The target is Transcription regulator PadR N-terminal domain-containing protein.

Target sequence: MNTQFRKGVIEMCVLALIERKDMYGYEIVQSIAYYTEINEGTVYPILRRLTQEEYFVTYLKESTVGPARKYYHMTEKGKGYLGSLKADWDDFSKMVNEILRGEVVE

Starting nanobody (VHH) sequence: EVQLVESGGGVVQPGGSLRLSCAASGFTFSLYTMYWYRQAAGIERELIASISKGRIILYVDSVKGRFTISRDNSENTMYLQMNSLRAEDTGLYYCATALSSDASPNFVWGQGTLVTVSS

This is the structural model for those sequences.
Amino acid sequence: MNTQFRKGVIEMCVLALIERKDMYGYEIVQSIAYYTEINEGTVYPILRRLTQEEYFVTYLKESTVGPARKYYHMTEKGKGYLGSLKADWDDFSKMVNEILRGEVVE
Amino acid sequence: EVQLVESGGGVVQPGGSLRLSCAASGFTFSLYTMYWYRQAAGIERELIASISKGRIILYVDSVKGRFTISRDNSENTMYLQMNSLRAEDTGLYYCATALSSDASPNFVWGQGTLVTVSS
């Protein structure tokens, strides 16, 4: 998979995961790793950028039984951005699939 | 060098109000998200509210509609207006910030200010 193409798709996946619930960094990595090979070196720069743009806010969650962890929470700005990405993906994927399948042939 | 000093805690009756302040020094306040945490006896500190450098605000559900967080970057001060206080709001209230780290946050904490809600 082309690196630039993969980054754009992974970014949308990260946003979609966090839209469902607040998550910490390693939890996000493991969730995506279930579907495709990925590591912290790919996911954490995405998290940093999306947080700098304020699509996420972060907070510390302490635990009596383990280490404190940094959680990511999706902002309303982030929800809007994800919505636009989903719309763009729907349009793009429809176009790609029509061309790749050669459909509407006899 | 980095210091966070909470003030404004006290004893109030249920339904009462308090305004907490967090005075910050030793870092560039305007560049960081500021947090309020609360600790009741026997449990870990829990997030109550945060306000980002862009003033994006997060509240936990238990305080939505009752508490208002704000910041004044010119005075390096964050506030928490607490209205309609309940007994369950009793605890030590800490301000905090995370100065660095992507995966292992380096949180700086104040000493806390005690809020007691009792009749």

Every statement about binding rests on a predicted interface, with structures and outcomes alike computed rather than measured.

The first candidate carries K53D in the binder's CDR2 and underperforms the starting sequence in silico. The lysine only grazes target E54, and with aspartate the binder cannot be placed reliably. Repulsion between two nearby carboxylates is a plausible cause. The start remains the parent sequence, the best design so far and the base for the next mutation.

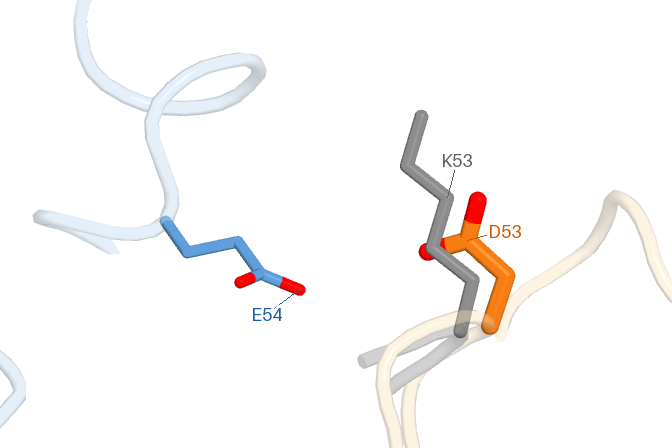
K53D beside target E54, with the old side chain in gray, the new one in orange and the target's residues in blue. Throughout, dashed lines are the polar contacts of just the one model drawn; a bond that most other predictions lack is treated as absent in the text.

A103L, in CDR3, leaves predicted binding about the same. Alanine and leucine both rest against target Y44, and the extra bulk reaches no new partner. The parent sequence keeps A103.

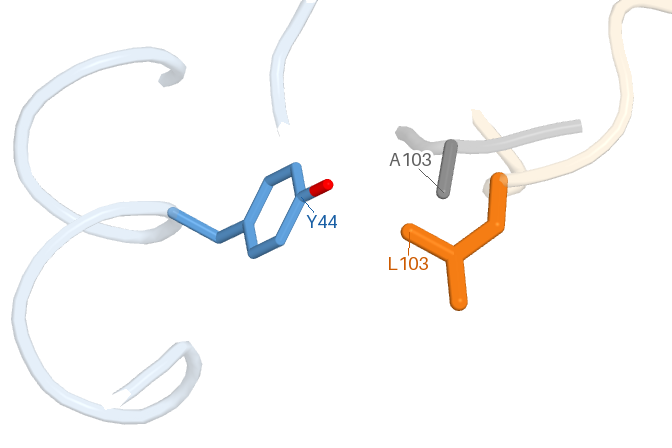
A103L next to target Y44.

I56S, in CDR2, is predicted to weaken binding greatly. The isoleucine lies against target E54, V57 and T75, whereas the serine candidate has no dependable bound structure. A small polar side chain probably cannot cover this patch as the branched hydrocarbon does, and I56 stays.

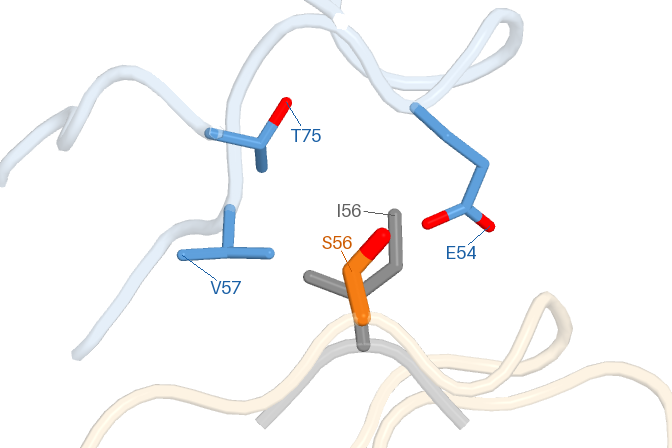
I56S with target E54, V57 and T75.

With P105V in CDR3, the candidate is level with the parent sequence in silico. Proline touches target L60, and valine keeps that contact while also reaching target R69 and K70. The broader contact brings no evident benefit, and the mutation is not carried forward.

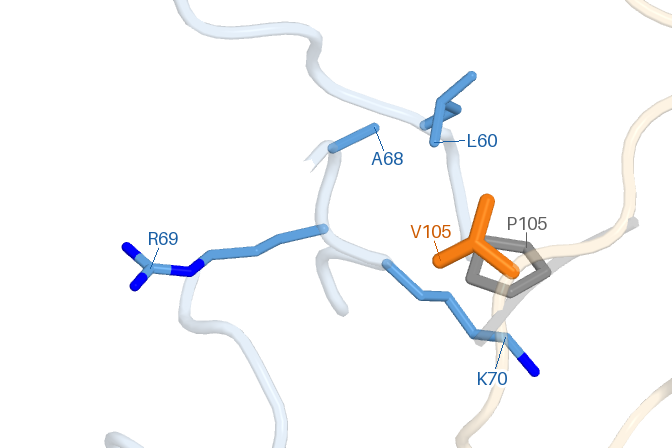
P105V among target L60, A68, R69 and K70.

The CDR3 mutation F107V underperforms by a wide margin in silico. The phenylalanine ring sits against L60 on a target strand, and with valine the modelled placement becomes uncertain. Valine is also hydrophobic, so the loss probably reflects its shorter reach and smaller surface. F107 is retained.

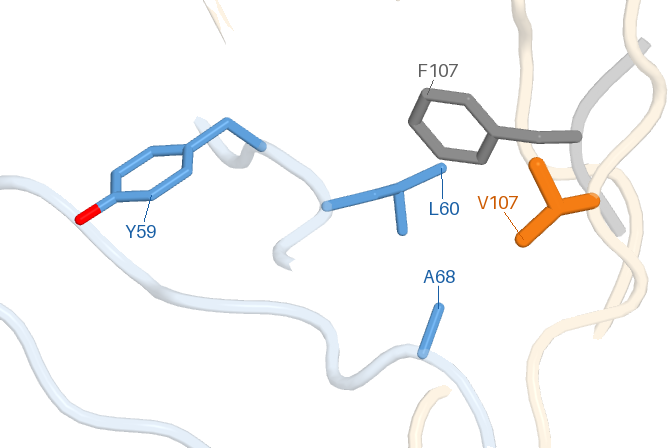
F107V near target Y59, L60 and A68.

I56R, back in CDR2, is predicted to weaken binding sharply. Isoleucine's contacts with target E54, V57 and T75 give way to a complex that cannot be modelled with confidence. Arginine could in principle pair with the glutamate, but this result and the serine result together suggest that the site needs a moderately sized nonpolar side chain. The parent sequence is unchanged.

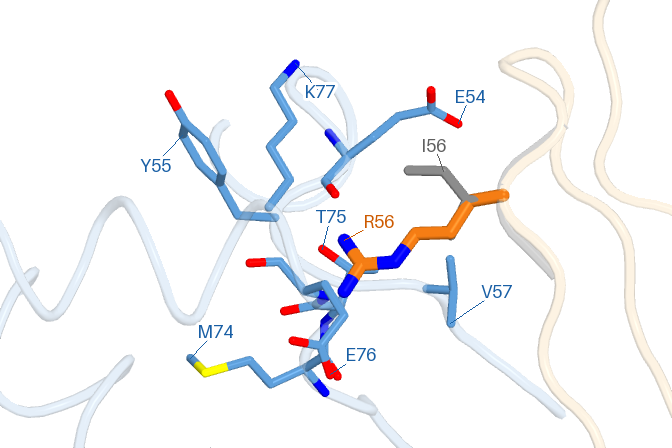
I56R, with the variant laid onto the earlier design's pose, amid target residues including E54, V57 and T75.

S52V, also in CDR2, underperforms in silico. The serine forms a hydrogen bond with target E54, while the valine candidate yields no trustworthy pose. Valine has no hydroxyl to offer the carboxylate and is bulkier, and either difference could matter. S52 stays.

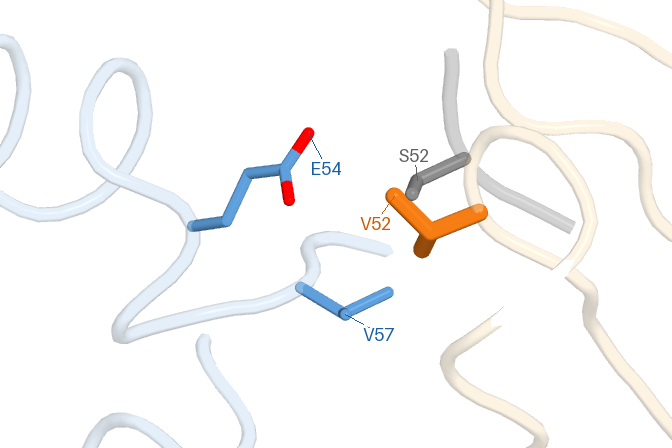
S52V beside target E54 and V57.

S101L, in CDR3, is predicted to strengthen binding. Serine contributes a hydrogen bond from its backbone to target K70, whereas leucine lies against R48 and Q52 on a target helix, and the backbone of binder S100 now bonds to K70. Elsewhere, binder Y35 gains a hydrogen bond to target T58 and binder K53 settles against target E54, while binder L58 loses touch with target V57. The gain may come from leucine covering the aliphatic parts of two long polar side chains. This candidate becomes the parent sequence.

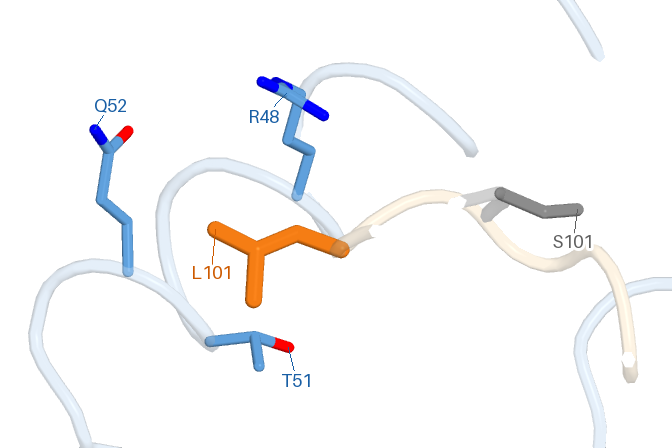
S101L, with the old binder laid onto the new pose, alongside target R48, T51 and Q52.

Adding T33Q in CDR1 gives a candidate that outperforms the new parent sequence in silico. Threonine has no consistent contact with the target, but glutamine touches target V57 and hydrogen-bonds to the backbone of target T58. The longer side chain seems to bring an amide within reach of the strand. T33Q is carried forward with S101L.

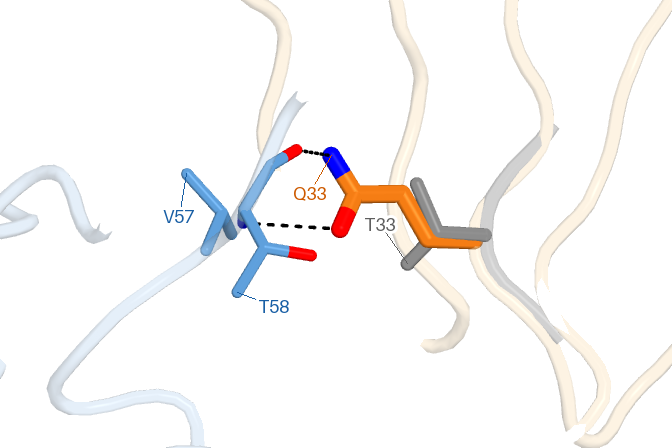
T33Q with target V57 and T58.

A103V, in CDR3, makes no appreciable difference to predicted binding. Valine meets target Y44 just as alanine does. The model also gains a salt bridge from binder D102 to target R48 and contact between binder P105 and target L60, without a net advantage. As with leucine, extra size here appears merely tolerated, and A103 remains.

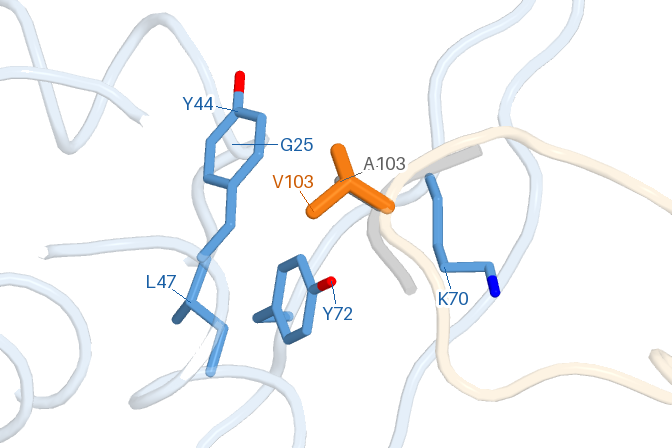
A103V among target G25, Y44, L47, K70 and Y72.

The neighboring mutation, D102Q, is predicted to weaken binding. Both residues bond to target K70 through their backbone, so the contact changes lie elsewhere. Binder S100 loses its backbone bond to target K70, binder P105 trades target R69 for L60, and binder F107 parts from target Y59. The longer side chain may unsettle the shape of CDR3. The parent sequence keeps D102.

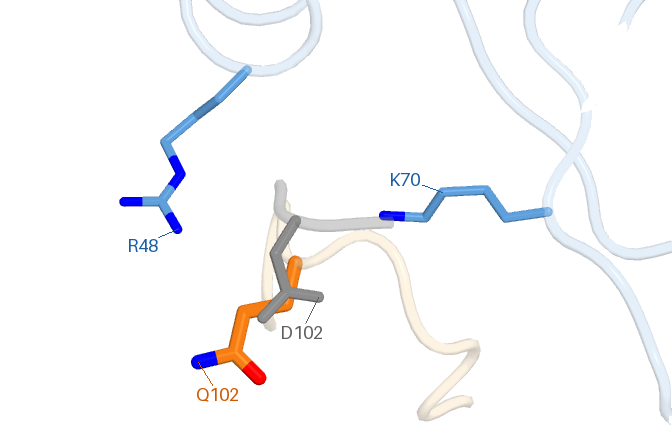
D102Q near target R48 and K70.

In CDR1, Q33M underperforms the parent sequence in silico. Methionine preserves the contact with target V57 but lacks glutamine's hydrogen bond to the backbone of target T58, and binder I56 also slips off V57. Since the two side chains are of similar length, the amide is probably what makes glutamine useful. Q33 stays.

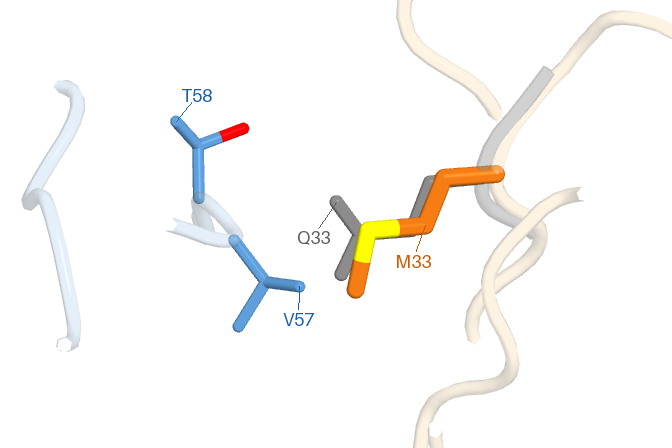
Q33M beside target V57 and T58.

Predicted binding is essentially unchanged by T28P, another CDR1 mutation. Neither threonine nor proline makes a lasting contact with the target, as expected for a position outside the interface. The mutation is not kept.

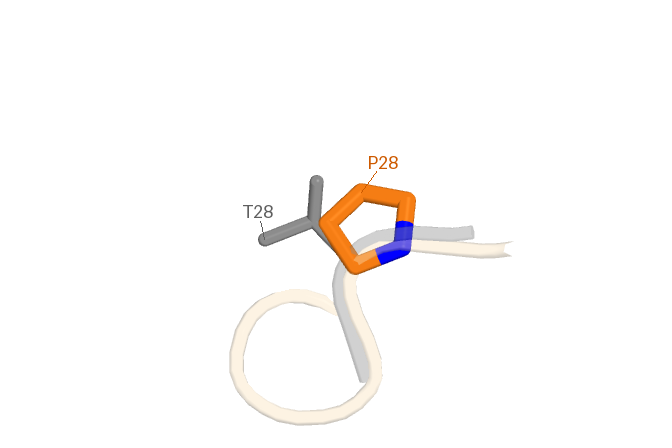
T28P, with no target residue close enough to be drawn.

The candidate with S52R in CDR2 heavily underperforms in silico. Serine's hydrogen bond to target E54 is replaced by no clear binding mode, despite arginine's complementary charge. Taken with S52V, this suggests a tight space suited to a small hydrogen-bonding side chain. S52 is again retained.

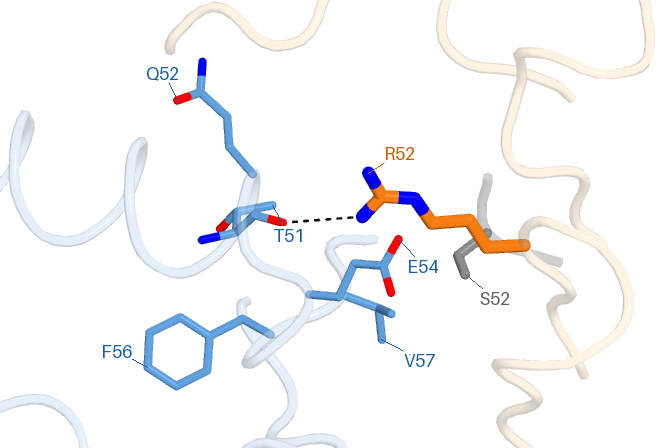
S52R with target T51, Q52, E54, F56 and V57.

A98D, in CDR3, is predicted to strengthen binding. Alanine hardly reaches target K70, while aspartate forms a salt bridge with it. Binder D102 also gains a salt bridge to target R48, binder P105 shifts from target A68 and R69 to L60 and K70, and binder F107 loses contact with target Y59. Matching an acidic loop to this basic patch is the likely benefit. A98D joins the parent sequence.

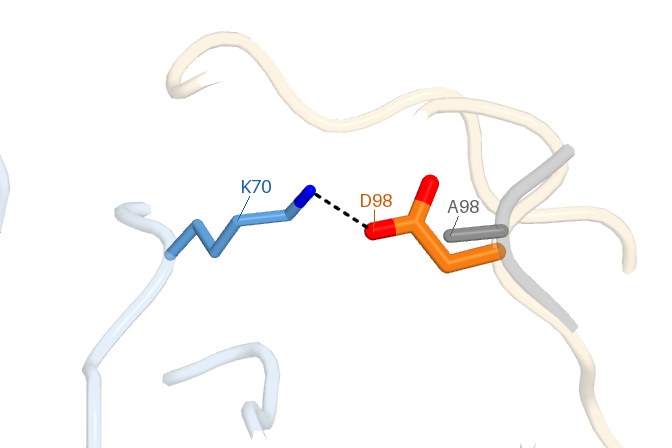
A98D next to target K70.

K53R, in CDR2, performs on a par with the parent sequence in silico. Either residue hydrogen-bonds to the backbone of target Q52, lies against target E54 and bonds to that glutamate through its own backbone. The two long basic side chains appear interchangeable, and K53 stays.

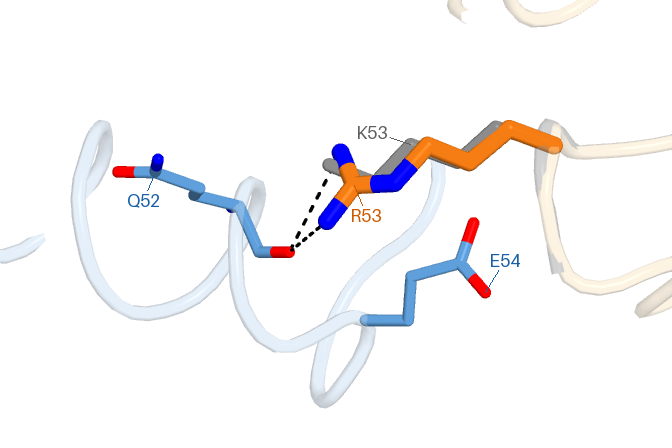
K53R beside target Q52 and E54.

D102N, in CDR3, has little effect on predicted binding. The salt bridge with target R48 becomes a hydrogen bond, and the bond from the binder's backbone to target K70 persists. Charge thus seems dispensable here. The contrast with glutamine points to side-chain length, although that mutation is made in a parent sequence without D98. D102N is not adopted.

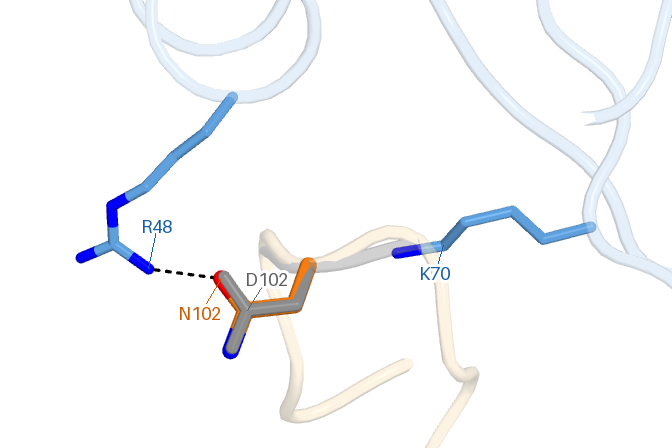
D102N with target R48 and K70.

The best candidate overall is T33Q+A98D+S101L, which outperforms the starting sequence by a large margin in silico and has a confidently predicted interface.

Final sequence: EVQLVESGGGVVQPGGSLRLSCAASGFTFSLYQMYWYRQAAGIERELIASISKGRIILYVDSVKGRFTISRDNSENTMYLQMNSLRAEDTGLYYCATDLSLDASPNFVWGQGTLVTVSS

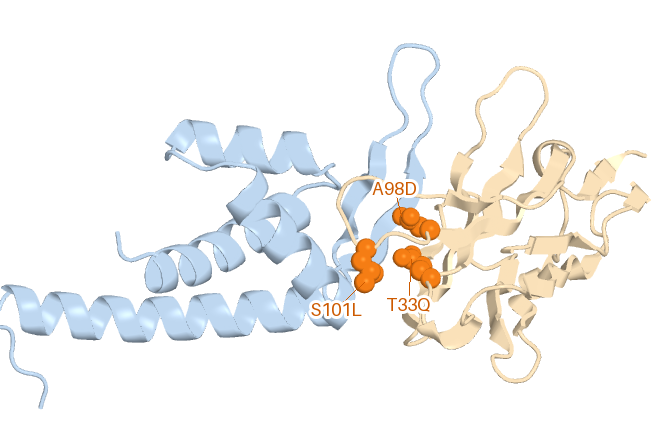
The whole final complex, with the target in pale blue, the binder in pale orange and the side chains that differ from the start as orange spheres.

The predictions favor a binder that meets the target strand from V57 to L60 with both hydrophobic surface and hydrogen bonds. Binder Y37, P105, F107 and W109 gather around target L60, with the aromatic ring at 107 much preferred to valine. Binder Q33, Y35 and Y37 bond to the strand's backbone, and position 33 does best with a long side chain ending in an amide. Framework residues E44, R45, L47 and L58 of the binder add further contacts, though neither they nor Y35, Y37 and W109 are varied here.

Around target E54, the favored CDR2 has a small hydroxyl side chain at 52, lysine or arginine at 53, and nonpolar isoleucine at 56. In CDR3, the models favor an aspartate at 98 to pair with target K70, a leucine at 101 against target R48 and Q52, and a short aspartate or asparagine at 102. Binder positions 28, 103 and 105 tolerate the mutations tried but gain nothing from them. The predictions argue against added bulk at 52, an acid at 53, polar or charged residues at 56, methionine at 33, glutamine at 102 and a smaller side chain at 107. Proximity to target E54 is not enough to justify an arginine, which is strongly disfavored at both 52 and 56.